Engineer: The target is the bacterial CysO-cysteine peptidase: MLTMKKADYEKILAHAKENLPEEACGLIAGTKDGDKKIIEKVYLLENVDHTNEHFSMNPKEQLAAVKDMRANKLVPLGNWHSHPESPSRPSEEDKRLAYDPTVNYLILSLMDMDQPVLKAFDIDKEKNVTIEELVIQ

The starting minibinder is: MKKYLYVSMKSEAIFTEEEYKEILKDFGLDEDDLILYDFEDPDKKENYLAILDEDGNPFPAAFKEI

Predicted complex (target, then binder):
């Protein structure tokens, strides 16, 4: 189960809306307490592909985020990206590029701007997708 | 001339040896602080040199000499 603060959700949502029509992306980090994962910080990164269909993160921004995680004693919990015109579920490309089965993949759908949908996914090395419970509070 | 493949979630780059050493210095690390790691099979302890977290677990950020 993942927990996200409402303020952090609002940051992700705003960043994603500002980047329309492109996919937006970033990282999530926090702490683990048993089976509970607590998101303590969200990172809003540049999508260097500049498309509405896929994303890649700038390597130097990602390294800076990892350095910040270490400085704050935070564990990387996964990444997030937006789908401007599709549902919150992993595409075939999202599944193919999910190299780390130990983290969560968060997808924010903006296909209905009045009803954004954020879901968290587990993608194993066989590319099987399951939904991780996400609580925004 | 040595080059280093950086691999992380949705991010790849090739760094020169000088860039790689600058990154380690910026993290306050030397090469002996990195561990061998395989993102697809952590038990193999091969393929990549990974940055460790405070608990000694690999971060999802690693380098490989190429």
């Amino acid at each position: 189960m993942l927990t996200m603060k409402k303020a952090d959700y609002e940051k992700i949502l705003a960043h994603a809306k500002e980047n329309l029509p492109e996919e937006a992306c970033g990282l999530i980090a926090g702490t683990k307490d048993g089976d509970k994962k607590i998101i303590e910080k969200v990172y809003l990164l540049e999508n260097v592909d500049h498309t509405n269909e896929h994303f890649s993160m700038n390597p130097k921004e990602q390294l800076a985020a990892v350095k910040d995680m270490r400085a704050n004693k935070l564990v990387p919990l996964g990444n997030w990206h937006s789908h401007p015109e599709s549902p919150s579920r992993p595409s075939e490309e999202d599944k193919r590029l999910a190299y780390d089965p130990t983290v969560n993949y968060l997808i924010l759908s903006l296909m209905d701007m009045d009803q954004p949908v954020l879901k968290a996914f587990d993608i194993d090395k066989e590319k099987n997708v399951t939904i991780e419970e996400l609580v925004i509070q | 001339m040595k080059k280093y493949l950086y691999v992380s979630m949705k991010s790849e780059a090739i760094f020169t040896e000088e860039e790689y050493k600058e990154i380690l210095k910026d993290f306050g690390l030397d090469e002996d602080d990195l561990i061998l790691y395989d993102f697809e099979d952590p038990d193999k302890k091969e393929n990549y040199l990974a940055i460790l977290d405070e608990d000694g677990n690999p971060f999802p950020a690693a380098f490989k000499e190429i």

Analyst: All structures and effects on binding here are computed predictions, not measurements.

Engineer: The first trial puts aspartate in place of Phe59, in a binder loop. Would that improve on the start?

Analyst: The start has no reliable placement on the target, so Phe59 has no contacts to name. The swap is a predicted setback. The variant is just as uncertainly placed, and the start remains the running best.

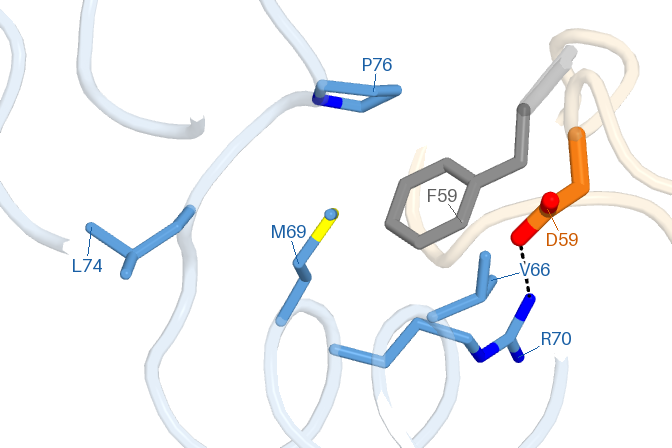
Aspartate (orange) in place of binder Phe59 (gray), with target Val66, Met69, Arg70 and Pro76 in blue. Each close-up shows one of several predicted models, with close polar atoms joined by dashes; some don't hold up in repeat predictions, and the text doesn't count them.

Engineer: How would you characterise lysine in place of Phe27, in the binder's first helix?

Analyst: Predicted binding is impaired. With no settled pose before or after, contacts cannot tell us why.

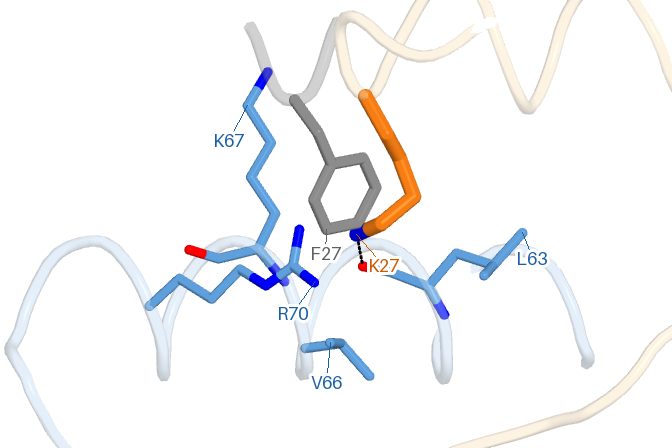
Lysine in place of binder Phe27, with target Leu63, Val66, Lys67 and Arg70.

Engineer: Does arginine in place of that same Phe27 leave affinity intact?

Analyst: No, predicted affinity drops, and the pose stays uncertain. Both positive side chains fare worse than the ring, which suggests a preference for something hydrophobic here.

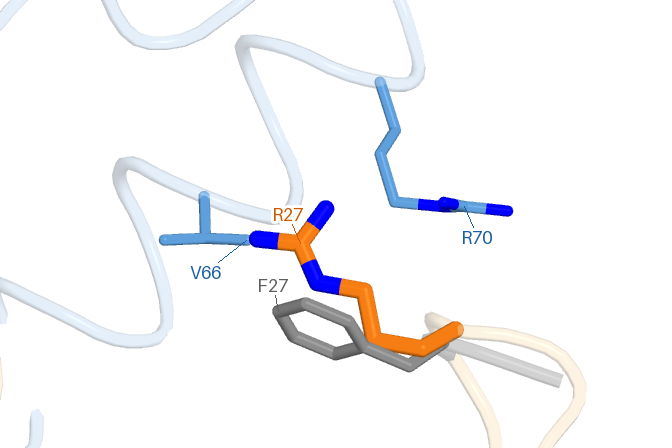
Arginine in place of binder Phe27, with the old binder laid onto the new pose beside target Val66 and Arg70.

Engineer: Sum up glutamate in place of the binder's Asp26, in the same helix.

Analyst: Binding is expected to fall. The swap keeps the charge and lengthens the side chain, but there is no dependable interface to explain the loss.

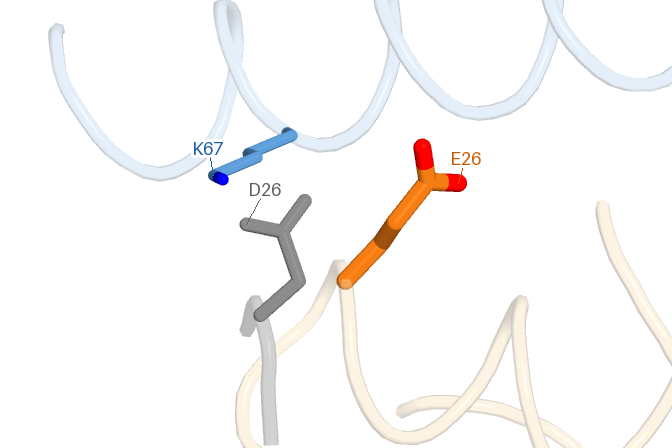
Glutamate in place of binder Asp26, with target Lys67.

Engineer: Would isoleucine in place of Glu12, in the binder's second strand, give us a better design?

Analyst: No, it is a computed setback. Trading the acid for a branched hydrophobic group leaves the placement unresolved.

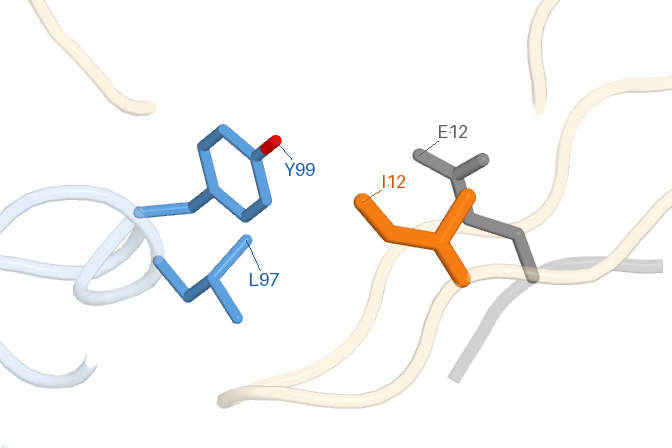
Isoleucine in place of binder Glu12, with target Leu97 and Tyr99.

Engineer: What is the outcome with leucine in place of the binder's Asp26?

Analyst: Modelled binding is impaired, again without a trustworthy pose. Aspartate outranks both a longer acid and an uncharged residue of similar shape, so length and charge may both matter.

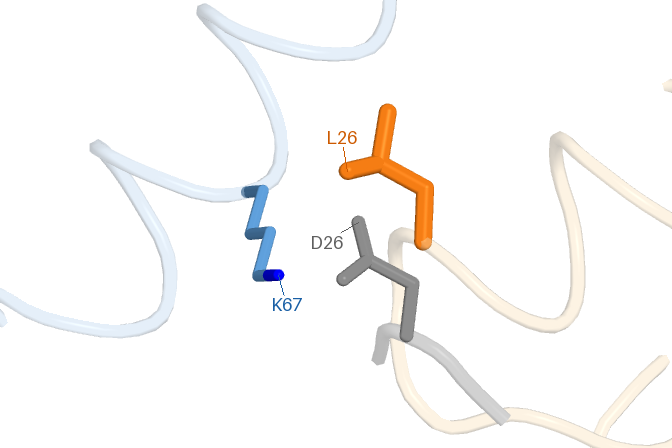
Leucine in place of binder Asp26, with target Lys67.

Engineer: Is affinity preserved with glutamate in place of Ile51, in a binder loop?

Analyst: Yes, predicted affinity is about the same. Neither design docks convincingly, so the tie says little about this position. The swap is not kept.

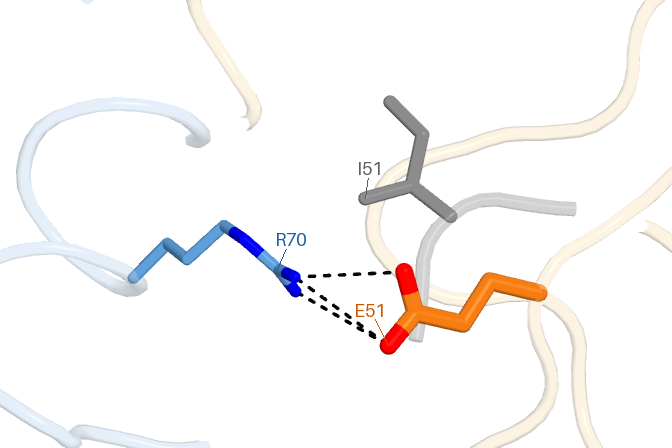
Glutamate in place of binder Ile51, with target Arg70.

Engineer: What follows from tyrosine in place of Phe63, in the binder's fifth strand?

Analyst: Reduced binding is predicted. Only a hydroxyl is added, and the pose is too uncertain to show why it hurts. The start is still the running best.

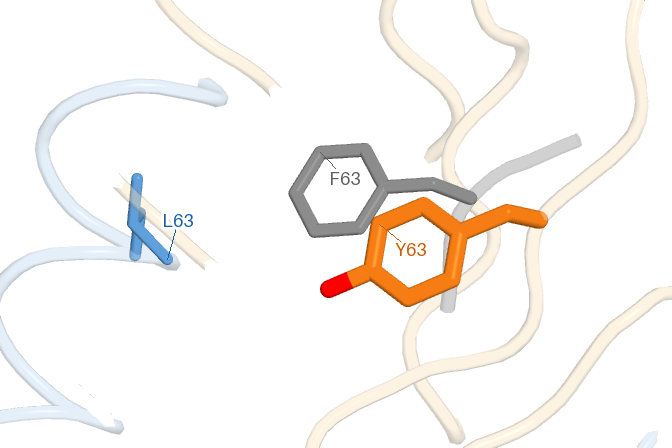
Tyrosine in place of binder Phe63, with target Leu63.

Engineer: Would glycine in place of Ser8, in the binder's first strand, improve on the running best?

Analyst: Yes, the predicted improvement is large. The binder now takes a definite pose, with Gly8 just grazing target Gln62. Glycine offers almost no contact itself, so removing the serine side chain probably lets the surrounding surfaces come together. This becomes the running best.

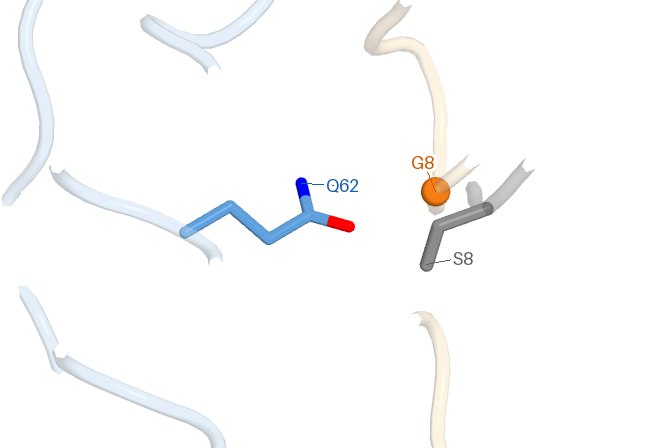
Glycine in place of binder Ser8, with target Gln62.

Engineer: On that design, characterise leucine in place of the binder's Phe59.

Analyst: The ring rests against target Val66, Met69, Arg70 and Pro76. With leucine, computed binding is essentially unchanged. It reaches all of those but Met69, apparently covering enough of the patch. Binder Phe27 and Ile51 stop packing against target Arg70, while the Phe27 backbone gains a hydrogen bond to it. Phe59 stays.

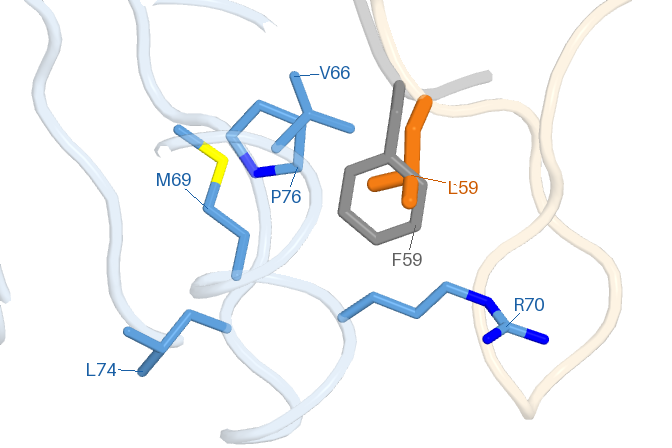
Leucine in place of binder Phe59, with target Val66, Met69, Arg70 and Pro76.

Engineer: Does affinity hold with two binder swaps, histidine in place of Phe15 and phenylalanine in place of Leu52?

Analyst: Phe15, in the second strand, lies against target Leu63, and loop residue Leu52 only brushes target Arg70. Predicted affinity drops sharply. His15 has no lasting target contact, although the binder backbone gains hydrogen bonds from Phe52 to target Arg70 and from Asp26 to target Lys67. Losing hydrophobic cover on Leu63 is a plausible cause, but the paired swaps cannot be judged separately. Neither is kept.

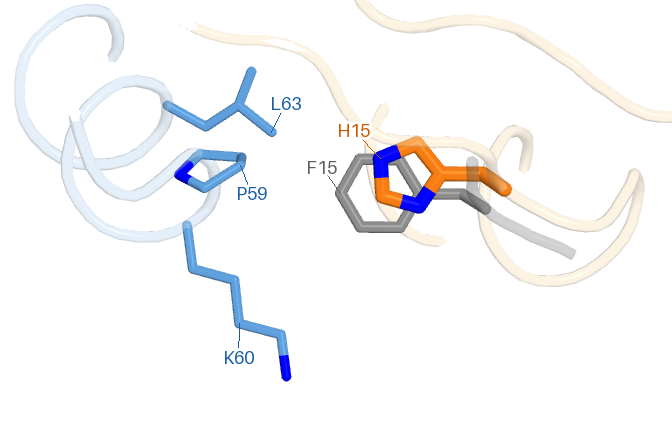
Histidine in place of binder Phe15, with target Pro59, Lys60 and Leu63.

Engineer: Sum up glutamate in place of the binder's Ile51, this time with Gly8 present.

Analyst: Here Ile51 leans on target Arg70. Binding is predicted to be greatly reduced. Glu51 forms a salt bridge with that arginine, but packing is lost between binder Asp26 and target Lys67, binder Asp41 and target Tyr99, and binder Pro60 and target Pro76. The new charge pair may pull the binder out of its wider fit. The same swap was perhaps neutral earlier because there was no settled fit to disturb. Ile51 stays.

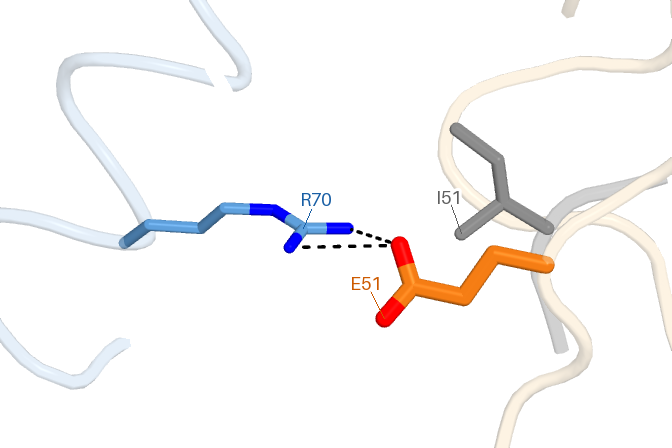
Glutamate in place of binder Ile51, with the old binder laid onto the new pose beside target Arg70.

Engineer: Would threonine in place of the binder's Leu52 beat the running best?

Analyst: Leu52 has only that glancing contact with target Arg70. Threonine is a predicted improvement and is carried forward. The backbones of binder Thr52 and Phe27 now hydrogen-bond to Arg70, replacing packing by binder Phe27 and Ile51. Binder Phe15 reaches target Lys60, while binder Met9 leaves target Val103. A smaller, polar residue may suit this loop, though Phe52 made the same backbone bond, so that bond alone is an incomplete explanation.

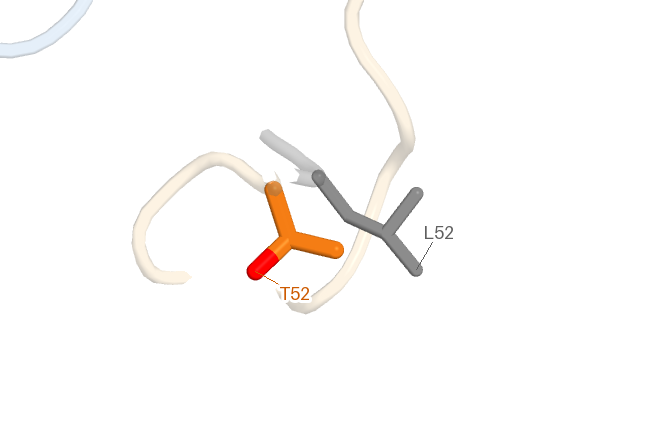
Threonine in place of binder Leu52, with no target residue near enough to be drawn.

Engineer: How does tyrosine in place of the binder's Phe59 fare?

Analyst: Phe59 still covers target Val66, Met69, Arg70 and Pro76. Modelled binding is about unchanged. Tyrosine keeps those contacts and adds a hydrogen bond to the backbone of target Leu74. Binder Met9 regains target Val103, and binder Phe15 loses target Lys60. The new bond may only repay the cost of taking the hydroxyl out of water. The running best stands.

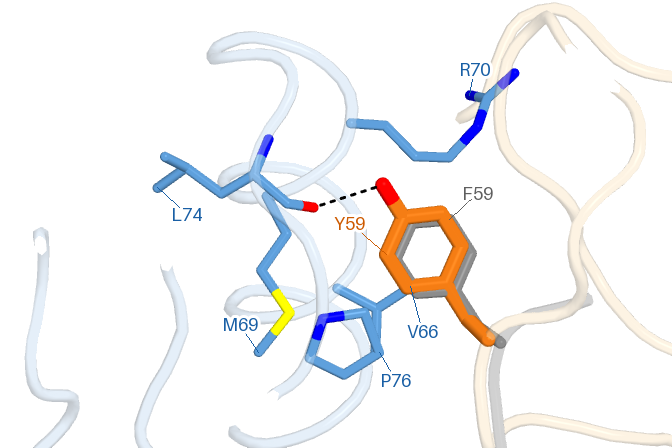
Tyrosine in place of binder Phe59, with target Val66, Met69, Arg70, Leu74 and Pro76.

Engineer: Is affinity intact when the binder has asparagine in place of Lys10 and aspartate in place of Glu12?

Analyst: Lys10, in a loop, lies along target Phe55 and Leu97, hydrogen-bonds to the Phe55 backbone, and pairs backbone to backbone with target Met57. Glu12 hardly meets target Pro59. Predicted affinity is intact. Asn10 keeps the Phe55 packing and Met57 pairing, gives up Leu97 and the Phe55 bond, and hydrogen-bonds to target Asn79. Asp12 stays marginal, and binder Phe15 loses target Lys60. Gains and losses seem to cancel, and neither swap is kept.

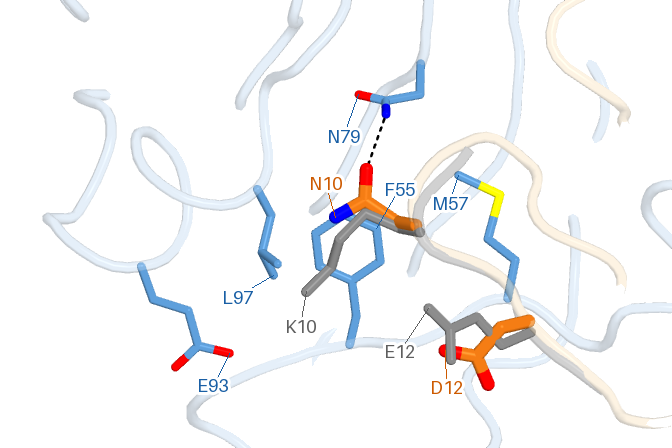
Asparagine and aspartate in place of binder Lys10 and Glu12, with target Phe55, Met57, Asn79 and Leu97.

Engineer: What is the consequence of isoleucine in place of the binder's Phe59?

Analyst: The ring spans the same target patch of Val66, Met69, Arg70 and Pro76. Reduced binding is expected, so Phe59 stays. Isoleucine reaches only Val66 and Pro76. Binder Phe27 trades its backbone bond to Arg70 for packing, and binder Asp53 meets target Val75. Binder Glu54 loses its salt bridge with target Lys73, and binder Phe15 loses target Lys60. Since leucine was tolerated, the likely trouble is shape: isoleucine branches next to the backbone and may fill the patch less well.

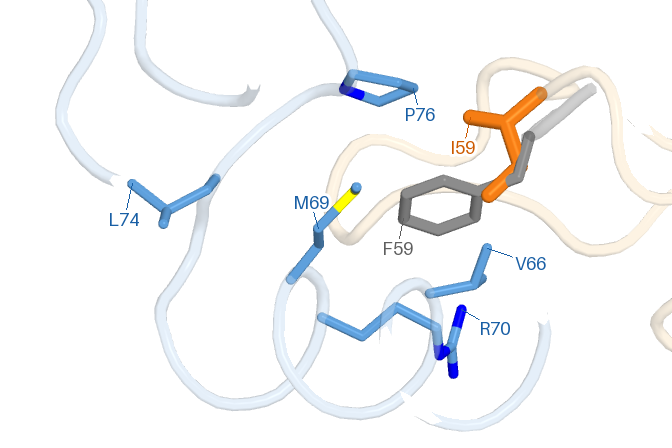
Isoleucine in place of binder Phe59, with target Val66, Met69, Arg70 and Pro76.

Engineer: Would the binder improve with threonine in place of Met9 and histidine in place of Thr52?

Analyst: Loop residue Met9 sits against target Leu27 with its backbone bonded to target Gln62, and the Thr52 backbone bonds to target Arg70. The prediction is a lateral change. Both hydrogen bonds survive, Thr9 touches target Leu27 and Asn79, and binder Phe15 loses target Lys60. Bonds made through the backbone probably leave some freedom in the side chain. The running best is unchanged.

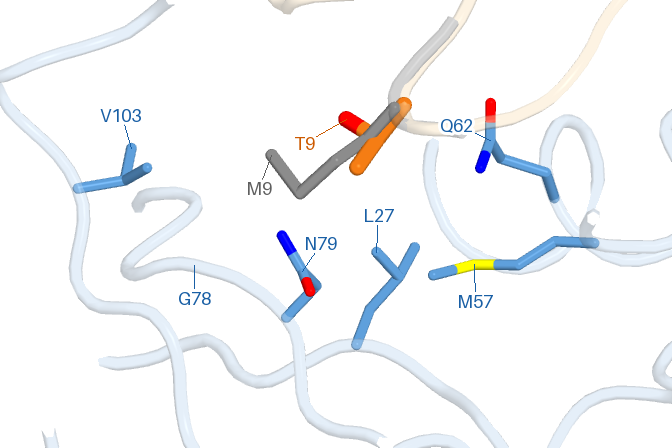
Threonine in place of binder Met9, with target Leu27, Gln62 and Asn79.

Engineer: Characterise arginine in place of Lys10 together with proline in place of Phe39, both in binder loops.

Analyst: Lys10 engages target Phe55, Met57 and Leu97, while Phe39 makes no consistent target contact. Predicted binding improves, and both swaps are kept. Arg10 retains lysine's contacts and adds a salt bridge with target Asp94, and Pro39 skims target Tyr99. Binder Asp41 and Asp43 take over from Glu40 in pairing with target Lys125, and binder Pro42 settles on target Asp100. Binder Asp41 leaves Tyr99, and binder Phe15 leaves target Lys60. Arginine's reach and a loop reshaped by proline could each help, but neither swap is tested alone.

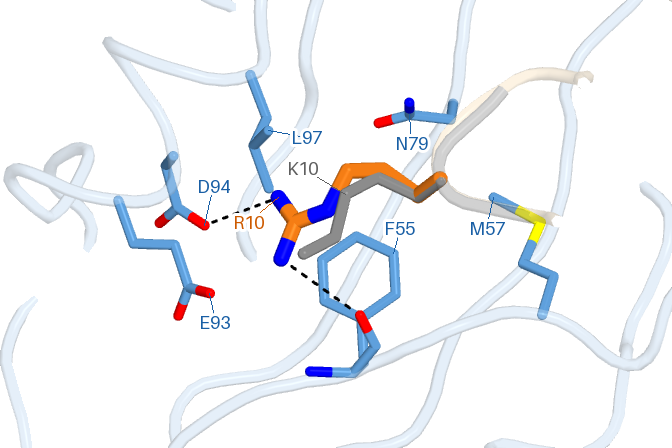
Arginine in place of binder Lys10, with target Phe55, Met57, Asp94 and Leu97.

Engineer: Which design ranks highest overall?

Analyst: The one carrying Gly8, Arg10, Pro39 and Thr52, predicted to bind far better than the start: MKKYLYVGMRSEAIFTEEEYKEILKDFGLDEDDLILYDPEDPDKKENYLAITDEDGNPFPAAFKEI

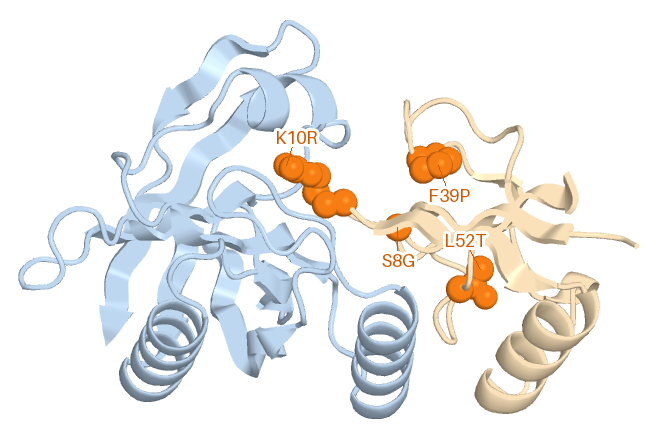
The whole final complex, with the target pale blue, the binder pale orange and side chains that differ from the start as orange spheres.

Engineer: What does this target want from a binder?

Analyst: The predictions favor glycine at binder position 8, where there seems to be little room beside target Gln62. Around it, binder Tyr6 and the Met9 backbone hydrogen-bond to Gln62, while binder Arg10 and Ser11 hold the target backbone at Phe55 and Met57. Position 10 suits a hydrogen-bond donor, with arginine doing best in company with Pro39.

They also favor hydrophobic cover for the target helix bearing Leu63 and Val66, supplied by binder Tyr6, Phe15, Ile23, Phe27, Phe59 and Ala61. Position 59 accepts phenylalanine, tyrosine or leucine. Threonine is preferred to leucine at binder position 52, whose backbone bonds to target Arg70. Around the edges, binder acids meet target lysines: Asp26 with Lys67, Glu54 with Lys73, and Asp41 and Asp43 with Lys125.

The predictions argue against isoleucine at binder position 59, glutamate at 51 despite its salt bridge, and His15 combined with Phe52. More tentatively, because those variants lack reliable poses, they disfavor positive charge at 27, aspartate at 59, glutamate or leucine at 26, isoleucine at 12 and tyrosine at 63.